The target was a DUF3850 domain-containing protein from Hyphomicrobiales.

Target sequence: MERLTSANSQKSSAHSRGEEPRQPLVHRVKSWPHLFEATLSGAKTHDMRRATDRDYQVGDILCLEEFEPGSGAYTGRELKLRITYVTSAEFPCALSGEGLSEGYCILSIKPVASDN

Starting nanobody, numbered sequentially along the chain, as is the target: QVQLQESGGGLVQAGGSLRLSCAASGQTRSIDIMGWFRQAPGKEREFVALIDFDIGLTYYADSVQGRFTISRDNAETTVYLQMNSLKPEDTAVYYCAANDRNYRTPFSQADYWGQGTQVTVSS

This is the structural model for those sequences.
Amino acid sequence: MERLTSANSQKSSAHSRGEEPRQPLVHRVKSWPHLFEATLSGAKTHDMRRATDRDYQVGDILCLEEFEPGSGAYTGRELKLRITYVTSAEFPCALSGEGLSEGYCILSIKPVASDN
Amino acid sequence: QVQLQESGGGLVQAGGSLRLSCAASGQTRSIDIMGWFRQAPGKEREFVALIDFDIGLTYYADSVQGRFTISRDNAETTVYLQMNSLKPEDTAVYYCAANDRNYRTPFSQADYWGQGTQVTVSS
């Protein structure tokens, strides 16, 4: 269905497909040590967050800041991940209406290519 | 400007239960942690429990694990501390505390504090 169809100089403009691009944001959030390690190792490739006060979009950076709840303090470690997909009320999966409360989202994430 | 108001303290017999509430008002949108500390006469203030609003996970001091439960009401930025199986050594003034994610303060020194509510557990 693609798109060879609307080739012209307007196609080079950022919003010719009814999409308004924005600069990617960096979202800084706490991550408790065992969840931080699971993400760092690659075993955990998603992150579930409340989305009522943040606008998570594909392409944004999720910056996990390790927080030790026993001491109540940040450890100083952080991990930057690119959001590759968002599951939410707007983009549901088959059962998200039953299993995911309104106002929550699941972020699919992968390491950014550059070093930290 | 965040104000914290505790309620629910009182006198209860050992083995009983109480539920404390802490309502946050003001500029609460960036509050990311709320919780409870307590101070018994002649002792230092000690941590009791916290809830992390971003993750929804909770953490408890060893002395209350299994007996106390912290929870929240999203609509009002209110947290609760359900205290079961109370013992005389739980007698203390209980303080609500909250952090703003922008300040990155260690929770032991929290950004905002309530005035405290007395809990007395008689034997």

Nothing here was measured: every structure and every effect on binding was a computed prediction.

## Variant 1: positions 30, 55 and 108

Basically, putting glycine in place of the nanobody's Ser30, threonine in place of Ile55 and tyrosine in place of Ser108 pushed predicted binding upward. Ser108 had made no steady contact, whereas the tyrosine lay against the target's Ser71 and Gly72 and hydrogen-bonded to its Gly70 backbone. Thr55 only grazed the target's Trp32, where isoleucine had packed, and position 30 stayed out of contact. The tyrosine's reach was the likeliest gain, though it was not tested alone. This became the running best.

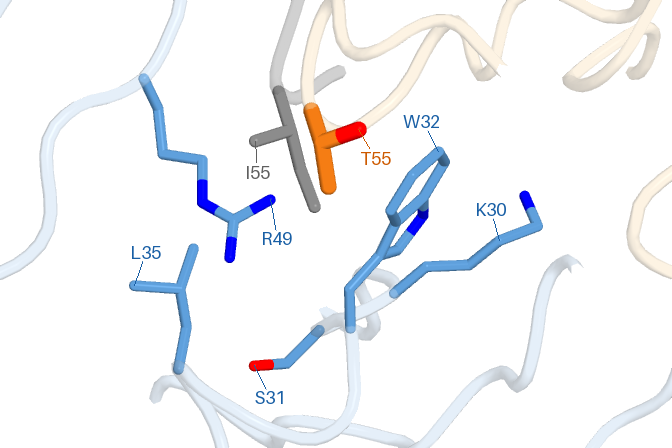
Threonine in place of Ile55 near target Lys30, Trp32 and Arg49, with the old side chain gray, the new one orange and the target blue. Only one of the repeated predictions is pictured each time, with dashes for its possible hydrogen bonds; the discussion ignores those that don't recur across predictions.

## Variant 2: positions 54, 104 and 107

With phenylalanine in place of Asp54, aspartate in place of Arg104 and tyrosine in place of Phe107, predicted affinity stood far below that of the running best. No reliable pose emerged. Asp54 had formed a salt bridge with the target's Lys30, and Arg104 another with its Glu65. Removing one charge and reversing the other probably cost both.

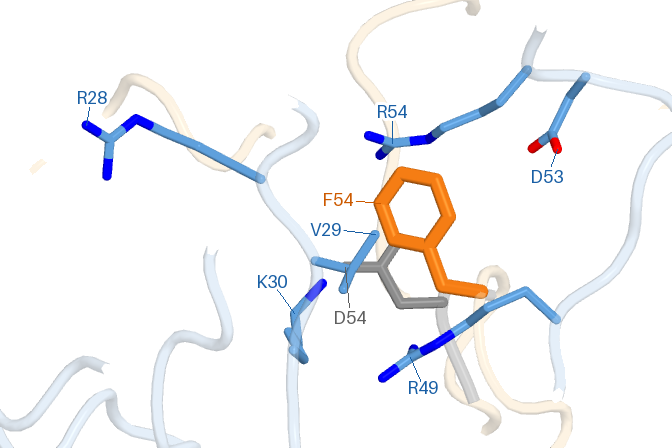
Phenylalanine in place of Asp54, overlaid on the earlier pose near target Val29, Lys30 and Arg49.

## Variant 3: positions 33 and 107

The change to leucine in place of Ile33 and tryptophan in place of Phe107 helped predicted binding. Both kept their partners: Leu33 packed against the target's Lys30 and Phe67, and Trp107 against its Gly72, retaining a backbone hydrogen bond there.

The pose shifted, however. The nanobody's Asp52 let go of target Lys30, its Ile31 and Phe53 gained backbone hydrogen bonds to target Arg50, and its Asp54 now paired with target Arg49 and Arg50. The benefit may have come from this reseating, and both mutations were carried forward.

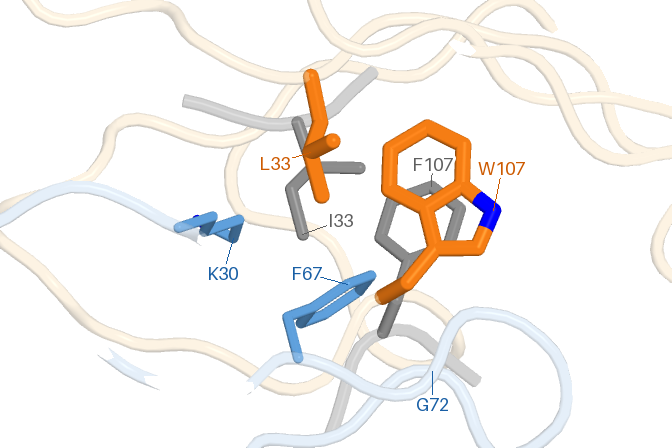
Leucine in place of Ile33 and tryptophan in place of Phe107, with target Lys30, Phe67 and Gly72.

## Variant 4: positions 57 and 108

As a result of phenylalanine in place of Leu57 and aspartate in place of Tyr108, predicted affinity was lost. Phe57 kept leucine's contact with the target's Trp32 and also reached its Leu35. Asp108, though, made no steady contact, giving up the tyrosine's hold on target Gly70 to Gly72. That loss plausibly outweighed the extra packing.

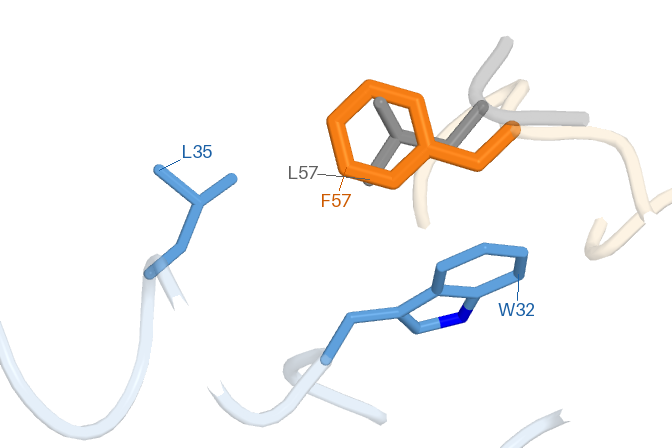
Phenylalanine in place of Leu57, beside target Trp32 and Leu35.

## Variant 5: positions 50, 54 and 58

Isoleucine in place of Leu50, tyrosine in place of Asp54 and isoleucine in place of Thr58 pushed predicted binding downward. Tyr54 packed against the target's Arg50 and hydrogen-bonded to its Asp53, but could not replace aspartate's salt bridges to the two arginines. Ile50, branched nearer the backbone than leucine, only brushed target Trp32, and position 58 remained peripheral. Either the lost charge or the looser packing could have been responsible.

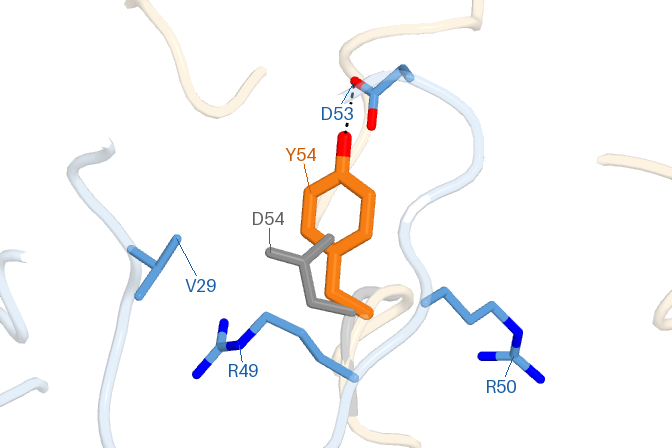
Tyrosine in place of Asp54, near target Arg49, Arg50 and Asp53.

## Variant 6: positions 54, 57 and 106

After glutamate in place of Asp54, valine in place of Leu57 and valine in place of Pro106, modelled affinity stood below that of the running best. The longer acid bridged to the target's Arg49 and Arg54 instead of Arg49 and Arg50, and the nanobody's Ile31 and Phe53 lost their backbone bonds to Arg50. Val57 still met target Trp32, while position 106 stayed marginal. Side-chain length may therefore have mattered at 54, as well as charge.

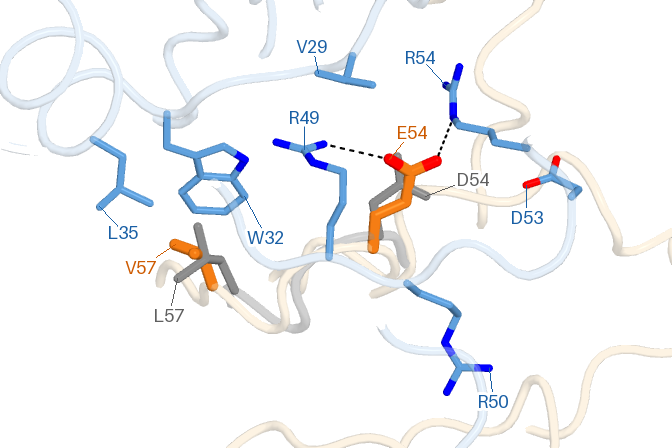
Glutamate in place of Asp54 and valine in place of Leu57, with target Trp32, Arg49, Arg50 and Arg54.

## Variant 7: positions 57, 101 and 104

The change to isoleucine in place of Leu57, glutamine in place of Arg101 and leucine in place of Arg104 hurt predicted binding badly. Gln101 escaped the target's nearby arginines but reduced a salt bridge with its Asp53 to a hydrogen bond. Leu104 packed against target Arg28 and Tyr74, yet offered nothing polar to Glu65. With Ile57 still on target Trp32, the weakened pairing with those two acids seemed the likelier cause.

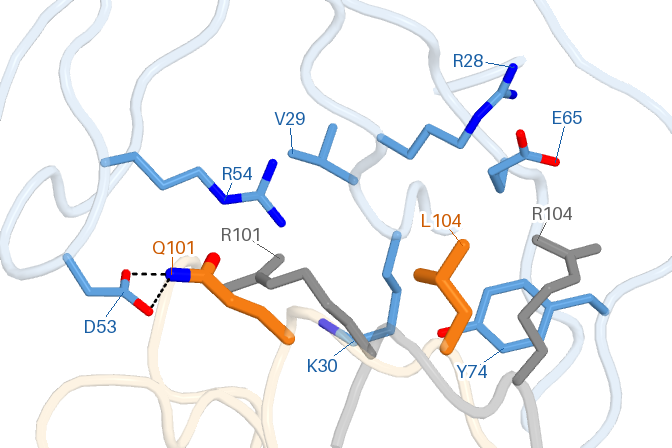
Glutamine in place of Arg101 and leucine in place of Arg104, near target Arg28, Asp53, Glu65 and Tyr74.

## Variant 8: positions 53, 102 and 104

As a result of leucine in place of Phe53, aspartate in place of Asn102 and tyrosine in place of Arg104, predicted affinity was gained. Tyr104 traded arginine's salt bridge with the target's Glu65 for a hydrogen bond and packed against both Glu65 and Tyr74. A hydrogen-bond donor thus appeared sufficient here, without a positive charge. Leu53 lost the backbone bond to target Arg50, and position 102 made no steady contact before or after. All three mutations entered the running best.

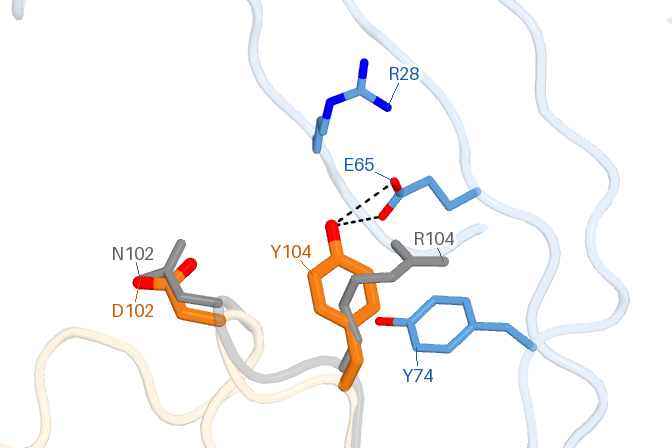
Tyrosine in place of Arg104 and aspartate in place of Asn102, with target Arg28, Glu65 and Tyr74.

## Variant 9: positions 53 and 59

Basically, isoleucine in place of Leu53 and glycine in place of Tyr59 sent predicted binding downward. Position 53 only skimmed the target's Arg50 either way. Tyr59 had spanned target Trp32, Pro69 and Gly70, and glycine, lacking a side chain, left that patch almost uncovered, which probably explained the drop.

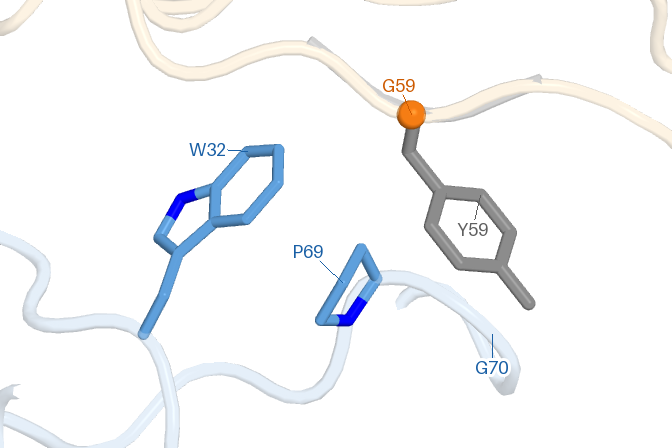
Glycine in place of Tyr59, opposite target Trp32, Pro69 and Gly70.

## Variant 10: positions 52 and 59

With tryptophan in place of Asp52 and tryptophan in place of Tyr59, computed affinity fell far below that of the running best. The complex could not be placed with confidence. Both original residues had packed against the target's Trp32, and Asp52 had also hydrogen-bonded to it. Two bulky indoles may have crowded that ring.

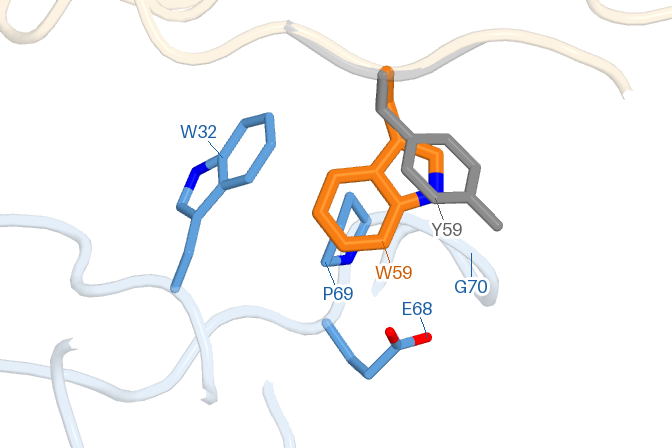
Tryptophan in place of Tyr59, overlaid on the earlier pose near target Trp32, Pro69 and Gly70.

## Variant 11: positions 29, 58 and 59

The change to aspartate in place of Arg29, tryptophan in place of Thr58 and arginine in place of Tyr59 severely hurt predicted binding. There was no dependable pose to inspect. Arg29 and Thr58 had scarcely reached the target, so suspicion fell on exchanging the ring at 59 for a flexible, charged chain beside the target's Trp32 and Pro69.

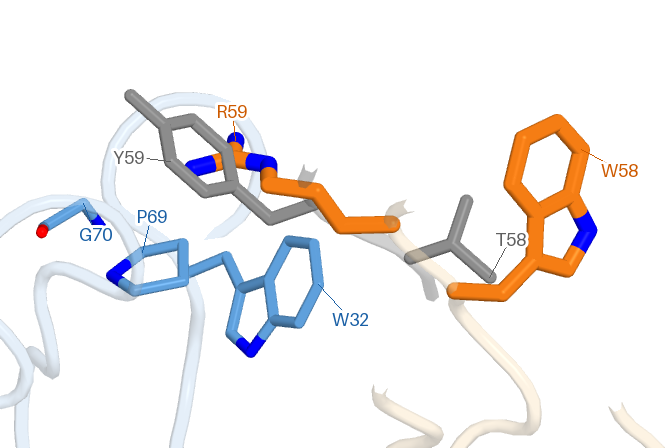
Arginine in place of Tyr59 and tryptophan in place of Thr58, with target Trp32, Pro69 and Gly70.

## Variant 12: positions 29, 54 and 59

As a result of glutamate in place of Arg29, asparagine in place of Asp54 and serine in place of Tyr59, much predicted affinity was lost. Asn54 kept the backbone bond to the target's Arg50 but, being neutral, lost the salt bridge. Ser59 still touched target Trp32 and Pro69 but missed Gly70, and position 29 stayed at the fringe. Weakening two anchors together probably accounted for the large fall.

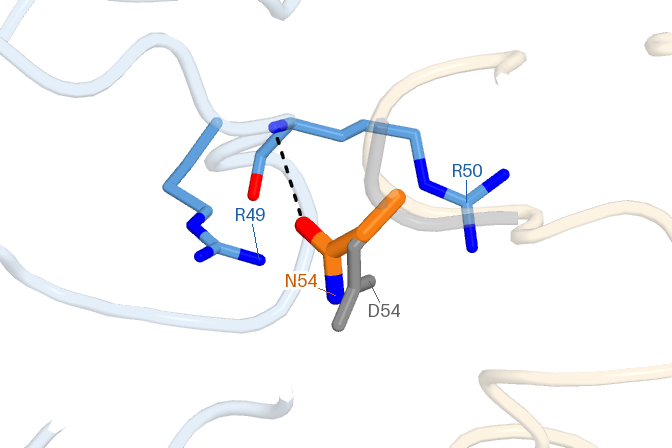
Asparagine in place of Asp54, beside target Arg49 and Arg50.

## Variant 13: positions 50, 54 and 57

Phenylalanine in place of Leu50, glutamate in place of Asp54 and isoleucine in place of Leu57 drove predicted binding sharply downward. No convincing pose remained. Both leucines had rested on the target's Trp32, with Leu57 by now also reaching its Leu35. Reshaping them while lengthening the acid facing target Arg50 may have spoiled the fit, despite the similar chemistry.

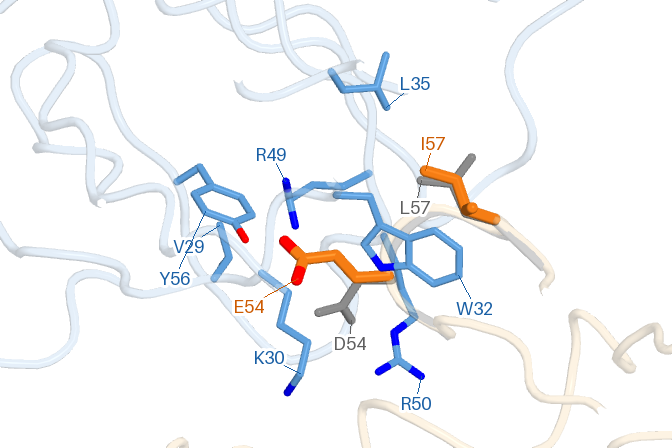
Glutamate in place of Asp54 and isoleucine in place of Leu57, overlaid on the earlier pose near target Trp32, Leu35 and Arg50.

## Variant 14: positions 29 and 59

After leucine in place of Arg29 and valine in place of Tyr59, expected affinity stood below that of the running best. Position 29 still only grazed the target's Asp53. Val59 packed against target Trp32 and Pro69 but fell short of Gly70, suggesting that hydrophobicity could not substitute for tyrosine's reach.

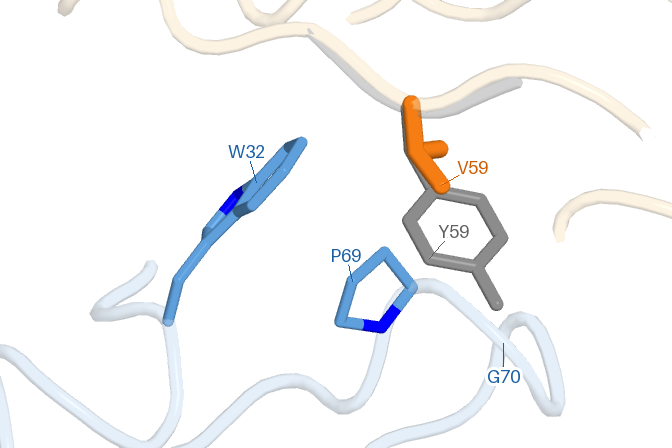
Valine in place of Tyr59, facing target Trp32, Pro69 and Gly70.

## Variant 15: positions 54 and 57

The change to glycine in place of Asp54 and tyrosine in place of Leu57 greatly hurt modelled binding. Tyr57 met the same target residues as leucine, Trp32 and Leu35. Gly54 retained the backbone bond to target Arg50 but lost the salt bridge, and the nanobody's Ile31 lost its own bond to that arginine. Glycine's flexibility may have compounded the missing charge.

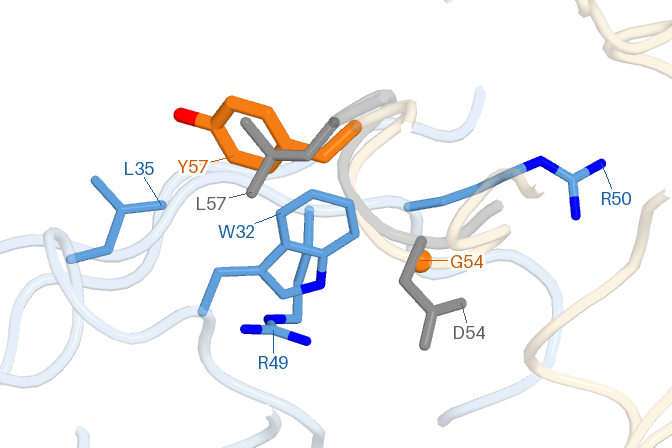
Glycine in place of Asp54 and tyrosine in place of Leu57, with target Trp32, Leu35, Arg49 and Arg50.

## Variant 16: positions 32, 54 and 59

As a result of tyrosine in place of Asp32, glutamine in place of Asp54 and phenylalanine in place of Tyr59, predicted affinity dropped steeply. The pose was too uncertain to read. The two aspartates had formed salt bridges with the target's Lys30 and Arg50, respectively, and neutralizing both seemed more damaging than removing the hydroxyl at 59.

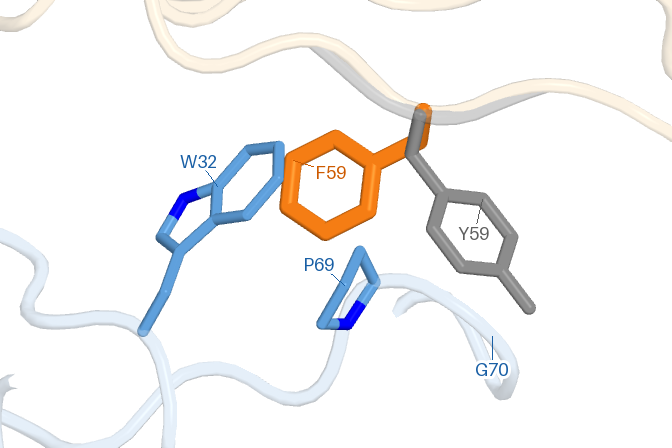
Phenylalanine in place of Tyr59, overlaid on the earlier pose near target Trp32, Pro69 and Gly70.

## Variant 17: positions 54 and 57

Basically, tryptophan in place of Asp54 and phenylalanine in place of Leu57 pushed predicted binding far downward. No trustworthy pose was found. Phe57 had been accommodated against the target's Trp32 in variant 4, so the likelier problem was a large, neutral ring where a small acid had paired with target Arg50.

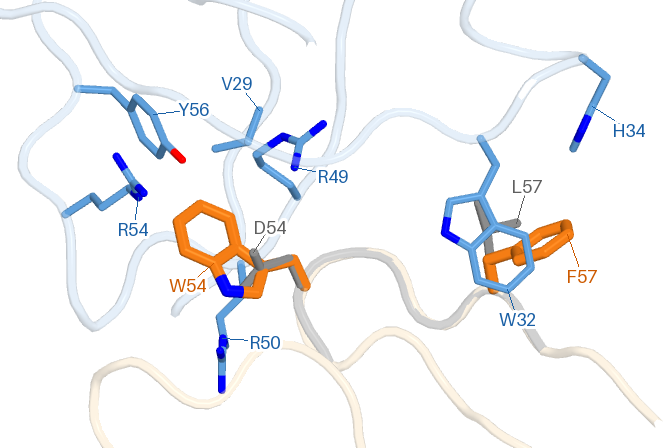
Tryptophan in place of Asp54 and phenylalanine in place of Leu57, overlaid on the earlier pose near target Trp32, Arg49 and Arg50.

## Variant 18: positions 33, 52 and 104

With methionine in place of Leu33, phenylalanine in place of Asp52 and phenylalanine in place of Tyr104, predicted affinity stood far below that of the running best. The model settled on no reliable arrangement. The phenylalanines removed the groups that had hydrogen-bonded to the target's Trp32 and Glu65, and methionine may have disturbed packing against its Lys30 and Phe67. These effects could not be separated.

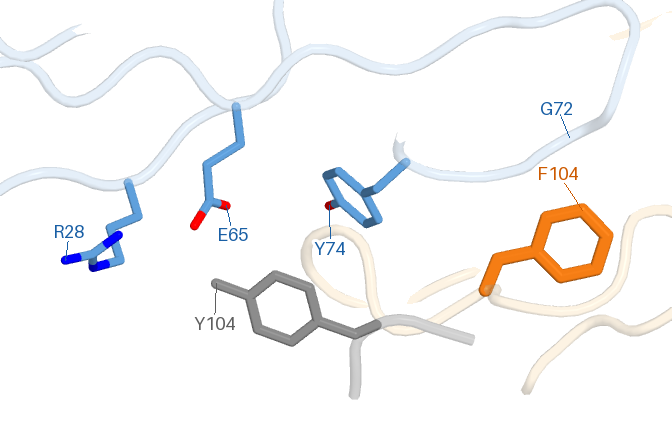
Phenylalanine in place of Tyr104, overlaid on the earlier pose near target Arg28, Glu65 and Tyr74.

## What the predictions favored

Variant 8 was the best overall, with a confidently modelled interface and far stronger predicted binding than the starting nanobody. It carried Gly30, Leu33, Leu53, Thr55, Asp102, Tyr104, Trp107 and Tyr108.

Final sequence: QVQLQESGGGLVQAGGSLRLSCAASGQTRGIDLMGWFRQAPGKEREFVALIDLDTGLTYYADSVQGRFTISRDNAETTVYLQMNSLKPEDTAVYYCAANDRDYYTPWYQADYWGQGTQVTVSS

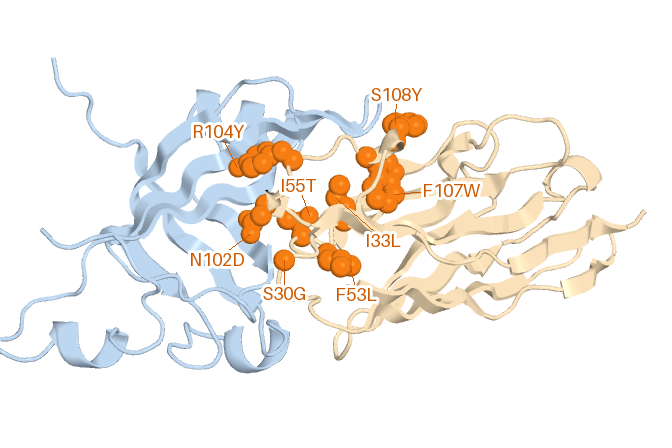
The final complex, with the target pale blue, the nanobody pale orange and side chains differing from the start as orange spheres.

The predictions favored enclosing the target's Trp32 with nanobody leucines at 50 and 57, a small hydrogen-bonding aspartate at 52 and a tyrosine at 59 that extended to target Pro69 and Gly70. Nanobody Asp32 and Asp54 answered the target's Lys30 and Arg50, Leu33 covered target Phe67, and Arg101 paired with target Asp53. Three nanobody aromatics completed the interface: Tyr104, donating a hydrogen bond to target Glu65 while packing against Tyr74, and Trp107 and Tyr108 along the target's Gly70 to Gly72 loop.

The predictions disfavored bulky rings at nanobody position 52, a short acid at 108 and side chains at 104 unable to donate a hydrogen bond. Every variant that replaced Asp54 or Tyr59 fared worse, even with close chemical relatives. Because mutations always came in groups, these preferences remained inferences, best supported at those two positions.